The target is a DUF3830 family protein from Coriobacteriaceae.

Target sequence: MAQKLKITLGGESYLADLLWQEAPRTCEAFIAACPFESRIFSAKICDAEVTYPVPGEIADLDLMENPKFEEPAGAVVWYGAWSSICIFFDICEPYGTCNMFARICDADRERFAAACRAVWDDQGAPIRNEIVDVEDEEA

Starting minibinder sequence: SILERIADGMTDEELEDAVELAYLLHEALVYGSATDEEFQEMVEVFNSLPDDIMFFFLFGGPADFDEILERRGLRVPYDLEAFLERMRRKR

Predicted complex (target, then binder):
Amino acid sequence: MAQKLKITLGGESYLADLLWQEAPRTCEAFIAACPFESRIFSAKICDAEVTYPVPGEIADLDLMENPKFEEPAGAVVWYGAWSSICIFFDICEPYGTCNMFARICDADRERFAAACRAVWDDQGAPIRNEIVDVEDEEA
Amino acid sequence: SILERIADGMTDEELEDAVELAYLLHEALVYGSATDEEFQEMVEVFNSLPDDIMFFFLFGGPADFDEILERRGLRVPYDLEAFLERMRRKR
């Protein structure tokens, strides 16, 4: 059993892997905040970036535990300035250094990117984050 | 900073409106300070903003906003009802 992040957006669900080796404290704090609901927005001029605030105690979290300057596609990062999750669903240049603590699983990445592109025309759409236990990949 | 450069291109009214919206919408999402109807109105205001002002809104933070407002001698009341009423009059 492995803990994964489950994101529900547009009536569909997507999984992300938590980066326990790189960002253990951020992962711990994020799990404690789950489950939660929020509203997702697209920063239209940042090509492939969406963001949503996280309510509750994690909203005060300002850790730069795993700073990234170049985010891979599917990067899920903590943006402390607004107590928010940012997701770079395709290759783009982020505004600044971000604390990456999760990544959209390869199997879901293309589907999730399409859902994020739809946010451009549906600002403030509901989004849900929760932690689920899934079977480990067979070794 | 890019935030300062964007703010330099905004009128005082644009900056005041953008910063007030950023605080009010963030409080609604984090602390539940707005009804569903009020939230939808704020989203409508957000969607009416020029794209570069949306960027300022999404990537600015309280400390940056407070500093920029202070430099320009501006203050905002952060009153949701008054803000929405003012936005309705502009439309």

Every structure and outcome here is a computational prediction, with no laboratory measurement behind it.

## Candidate 1

How would M54Q change the binder's engagement with the target?

Prediction: Engagement is essentially unchanged. Binder Q54 lies against target K44, as methionine does, and its amide adds hydrogen bonds to target K44 and Q123. Lost packing at target A43 and C46 may offset these. The starting design remains the current lead.

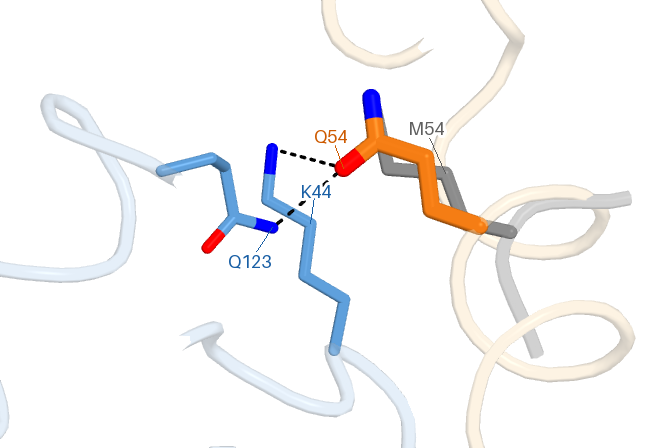
M54Q beside target K44 and Q123, with the old side chain gray, the new one orange and target residues blue. The close-ups each come from a single predicted structure, whose polar contacts are dashed; the text follows the consensus of the predictions, so the two can differ.

## Candidate 2

Does L25W+G61I reduce the binder's affinity for the target?

Prediction: Yes, affinity seems to decrease. In the current lead, binder L25 rests on target F41, while loop residue G61 grazes target A81 and W82. The larger replacements may crowd the interface, but the variant cannot be placed reliably enough to tell.

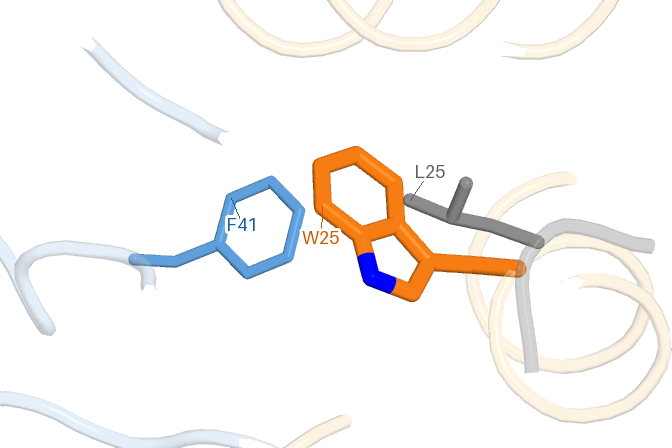
L25W beside target F41.

## Candidate 3

Will the target be bound less tightly after V30L+P62S?

Prediction: No, about equally tightly. Binder residue 30 trades glancing contacts around target P55 for packing against target S83, while residue 62 lets go of target W82. The gain and loss may cancel.

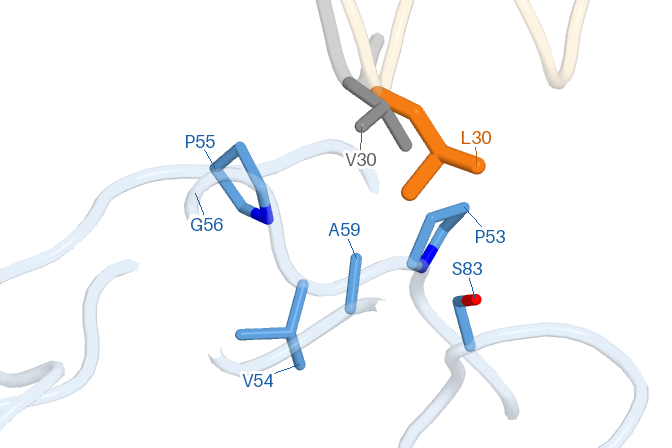
V30L near target P53, P55 and S83.

## Candidate 4

Is the N47S+L58F variant a poorer binder than the current lead?

Prediction: No, a roughly equivalent one. Shortening binder N47 to serine leaves it scarcely reaching target Q123. Binder F58 covers the same target residues as leucine (F41, S42, A43 and T51), so the ring appears to fit without finding new partners.

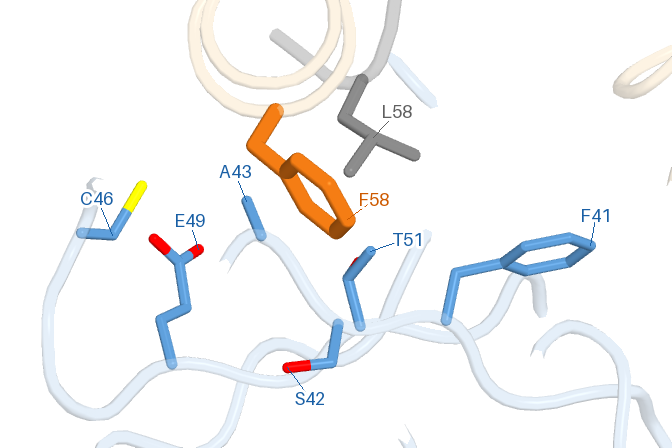
L58F among target F41, S42, A43 and T51.

## Candidate 5

How would A22H+H26R affect engagement?

Prediction: It stays much the same. Both binder positions still lean on target W82, and R26 preserves the hydrogen bond to its backbone. Binder H22 adds its own hydrogen bond to that tryptophan, perhaps merely replacing one from water.

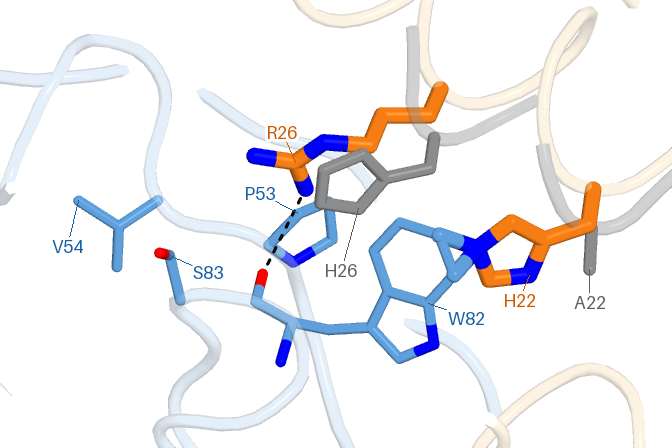
A22H+H26R near target P53, W82 and S83.

## Candidate 6

Does I2M lower affinity?

Prediction: No, affinity seems steady. In the binder's first helix, either side chain sits against target Y95, suggesting that this aromatic surface accepts more than one hydrophobic shape.

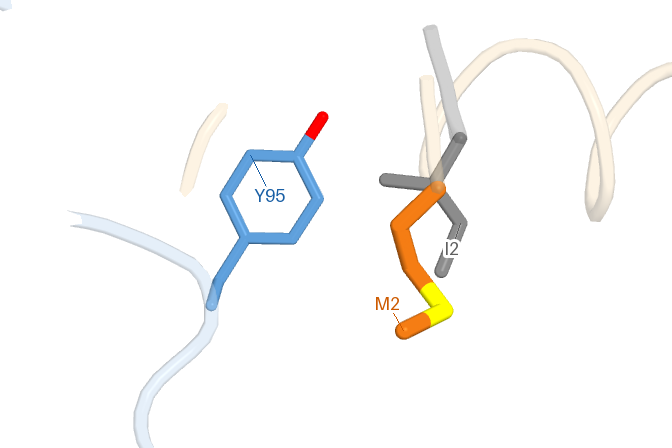
I2M beside target Y95.

## Candidate 7

Will the target be held less tightly after G60W+G61W?

Prediction: Yes, less tightly. In the current lead, the backbone of G60 hydrogen-bonds to target W82, with G61 close by. Glycine allows close approach and tight turns, which tryptophans could obstruct, though no dependable model of the complex confirms this.

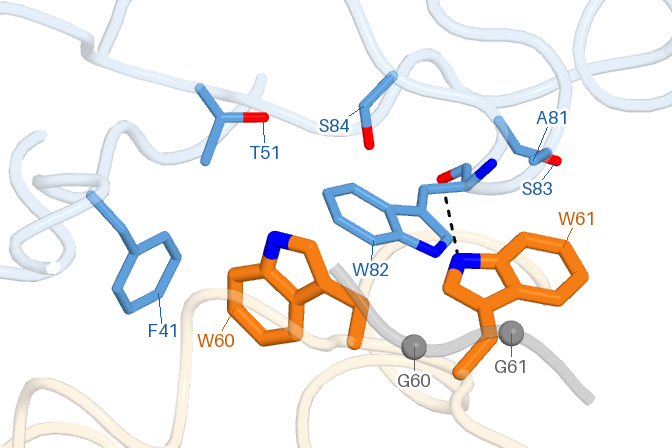
G60W+G61W near target F41, A81, W82 and S83.

## Candidate 8

Is the H26R variant a poorer binder than the current lead?

Prediction: No, a comparable one. Binder R26 keeps histidine's packing against target W82 but here lacks the hydrogen bond to its backbone, suggesting that this bond is dispensable.

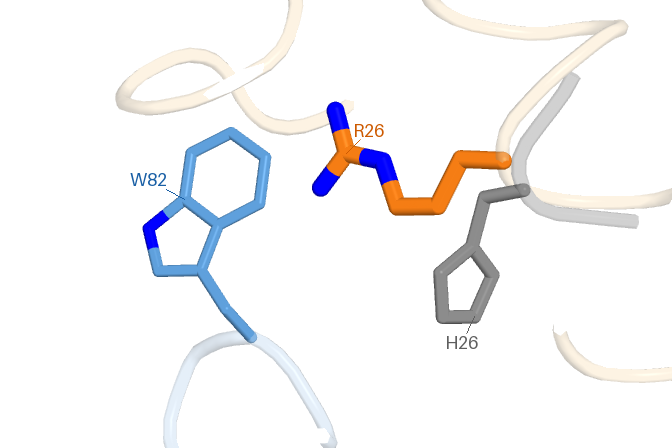
H26R beside target W82.

## Candidate 9

What would H26K+F65V do to engagement?

Prediction: It changes little. Binder K26 shifts its packing from target W82 to P53, retains the W82 backbone hydrogen bond and adds one to target S84. Shrinking binder F65 to valine removes its W82 contact, a loss the lysine may offset.

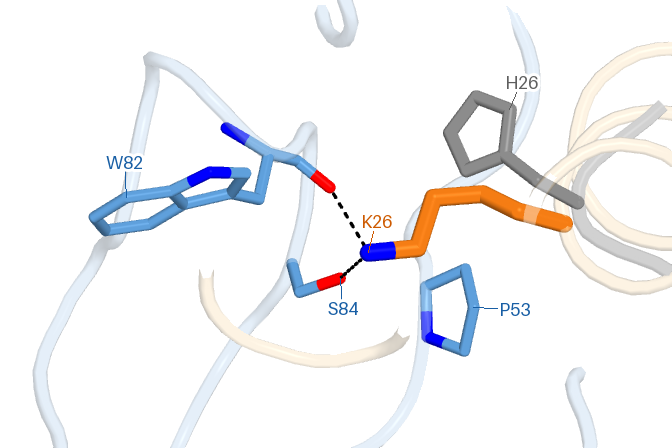
H26K among target P53, W82 and S84.

## Candidate 10

Does A22H alone reduce affinity?

Prediction: No, affinity appears to hold. Like alanine, binder H22 touches target W82, without the hydrogen bond seen in candidate 5. There seems to be room for the ring but little reward.

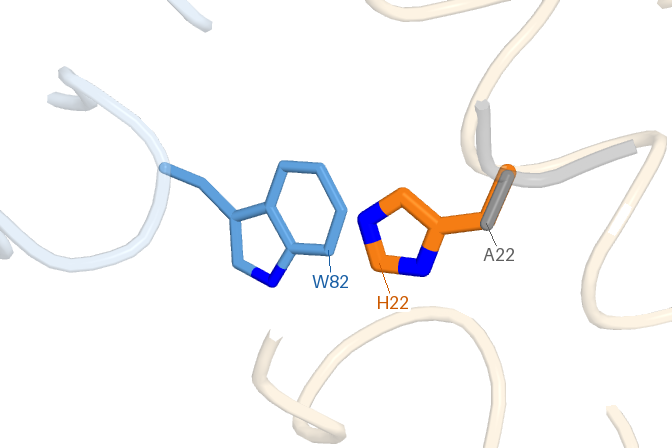
A22H beside target W82.

## Candidate 11

Will the target be bound less tightly after D36E?

Prediction: No, more tightly. Binder D36, in the third helix, has no stable target partner, whereas E36 forms a salt bridge with target R39. The extra methylene probably brings the same negative charge within reach. This variant becomes the current lead.

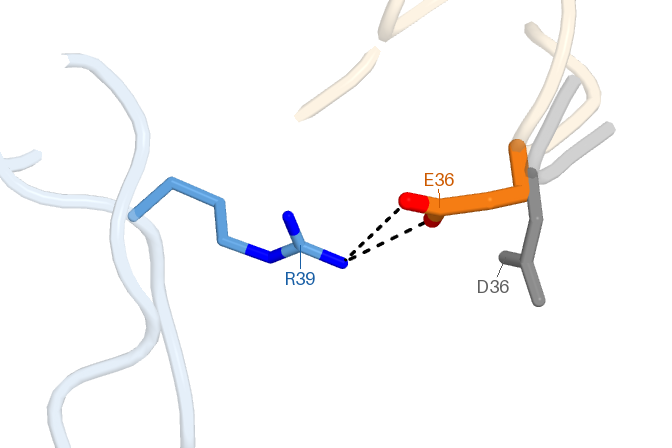
D36E beside target R39.

## Candidate 12

Is the L25W+L29W variant a poorer binder than the current lead?

Prediction: Yes, a far poorer one. On the current lead's second helix, L25 meets target F41, and L29 meets target R39 and P53. Paired indole rings may overfill this space, although the variant's placement is too uncertain to show it. Neither mutation is kept.

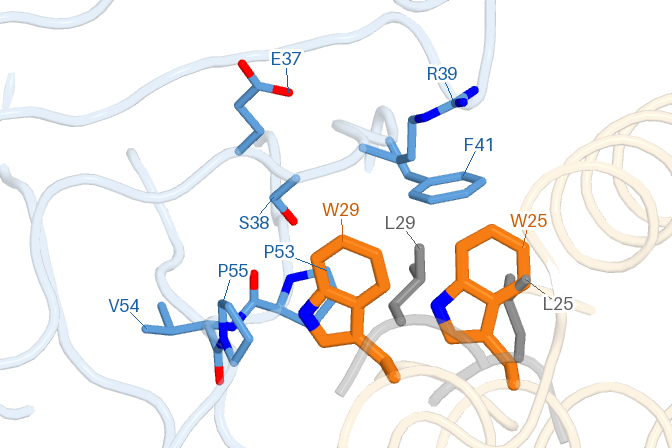
L25W+L29W near target R39, F41 and P53.

## Candidate 13

How would L29I+F57V change engagement?

Prediction: It strengthens greatly. Binder I29 keeps leucine's contacts with target R39 and P53 and adds S38 and F41, while neighboring binder V30 settles against target P55. Binder F57 only brushes target W82, and V57 makes no lasting contact.

Isoleucine branches closer to the backbone and may fit this patch better, but removing the phenyl ring could also help, and neither mutation is tested alone. Both join D36E in the current lead.

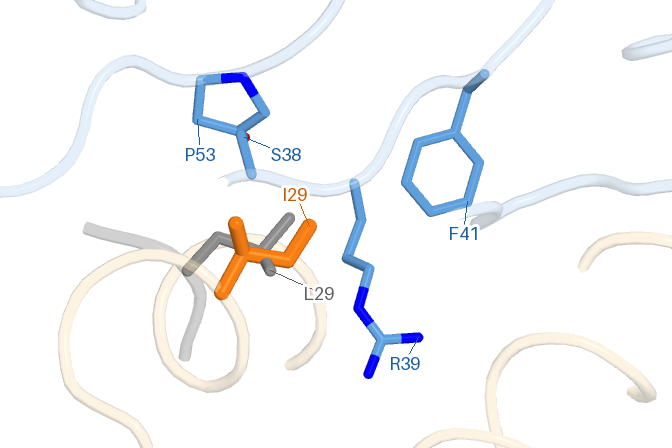
L29I among target S38, R39, F41 and P53.

## Candidate 14

Does F39M+P62L reduce affinity?

Prediction: Yes, affinity seems to fall sharply. Binder M39 keeps target R39 but loses G124. Binder residue 62 leaves target W82 for Y79 and Y95, and binder F59 loses its backbone hydrogen bond to target Y79.

Candidate 3 tolerates serine at 62, so losing proline is unlikely to be the whole explanation. Leucine may shift the binder, or the F39 ring may matter. The current lead stands.

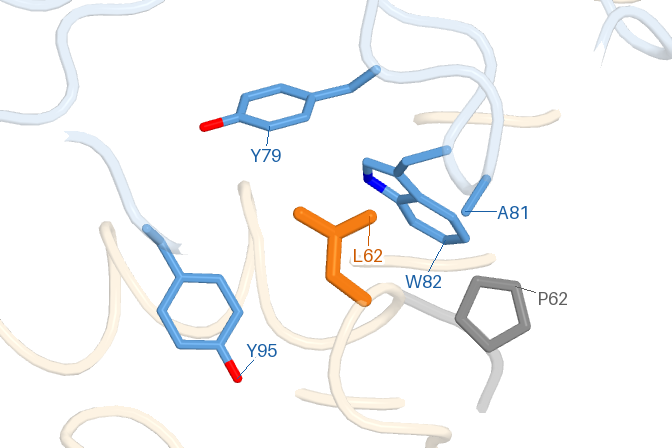
P62L near target Y79, W82 and Y95, with the old binder overlaid on the new pose.

## Candidate 15

Will E36R+F59M loosen the binder's hold?

Prediction: No, it is about as tight. Reversing the charge at binder position 36 removes the salt bridge to target R39. Binder M59 keeps phenylalanine's contacts with target T51, Y79 and C86, exchanging E49 for Y95. Given candidate 11, a penalty would be reasonable, and the contacts do not clearly explain its absence. The current lead retains E36 and F59.

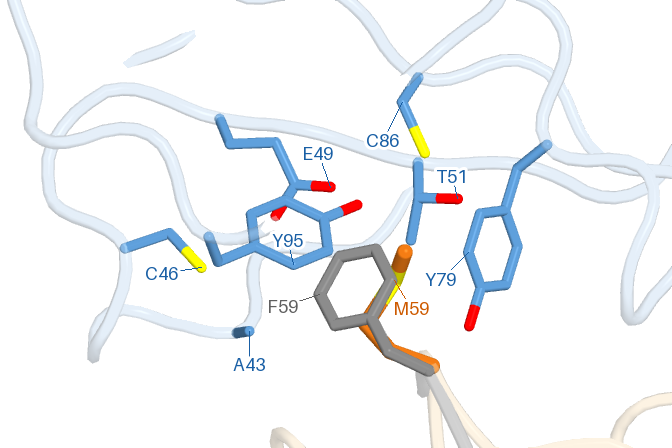
F59M among target E49, T51, Y79, C86 and Y95.

## Candidate 16

Is the S1W variant a poorer binder than the current lead?

Prediction: Yes, a poorer one, so it is set aside. The binder's terminal serine has no consistent target contact, while tryptophan reaches target Y95. That added contact leaves the decline unexplained.

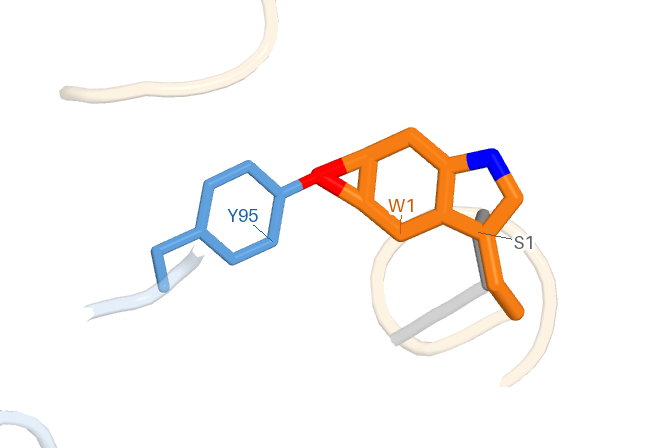
S1W beside target Y95.

## Candidate 17

How would L25R+F46Y alter engagement?

Prediction: It is roughly unchanged. Binder R25 still rests on target F41, plausibly through its flexible hydrocarbon stem. Binder Y46 preserves the ring's contacts with target F41 and Q123 and adds a hydrogen bond to the backbone of target S42. Neither mutation is carried forward.

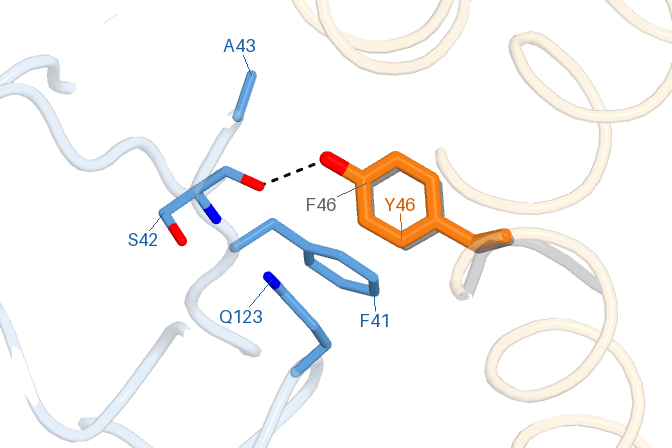
F46Y among target F41, S42, A43 and Q123.

## What the predictions favor

The best design carries L29I+D36E+F57V and is predicted to bind far better than the start, with a confidently modelled interface.

Final sequence: SILERIADGMTDEELEDAVELAYLLHEAIVYGSATEEEFQEMVEVFNSLPDDIMFFVLFGGPADFDEILERRGLRVPYDLEAFLERMRRKR

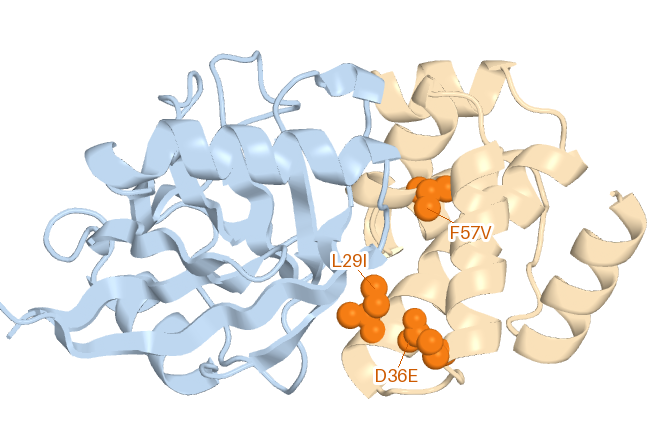
The final complex, with the target pale blue, the binder pale orange and side chains that differ from the start as orange spheres.

The predictions favor moderately sized hydrophobic side chains around target F41, supplied by binder L25, I29, F46 and L58. Isoleucine at 29 is favored together with valine at 57. Nearby, binder F39 lies against target R39, and glutamate at binder position 36 reaches that arginine better than aspartate, though the salt bridge is not essential in every combination.

Binder F55 and F59 extend the nonpolar face across target I45, C46, Y79, C86 and Y95, with methionine tolerated at 59 in the pairing tried. Around target W82, binder positions 22, 26 and 65 appear permissive, and variants with extra hydrogen bonds there show no net gain.

The predictions disfavor tryptophan at binder position 1, the F39M+P62L pair, and paired bulky replacements among positions 25, 29, 60 and 61. They favor keeping the glycines at 60 and 61 and fitting the target's surface closely without adding bulk.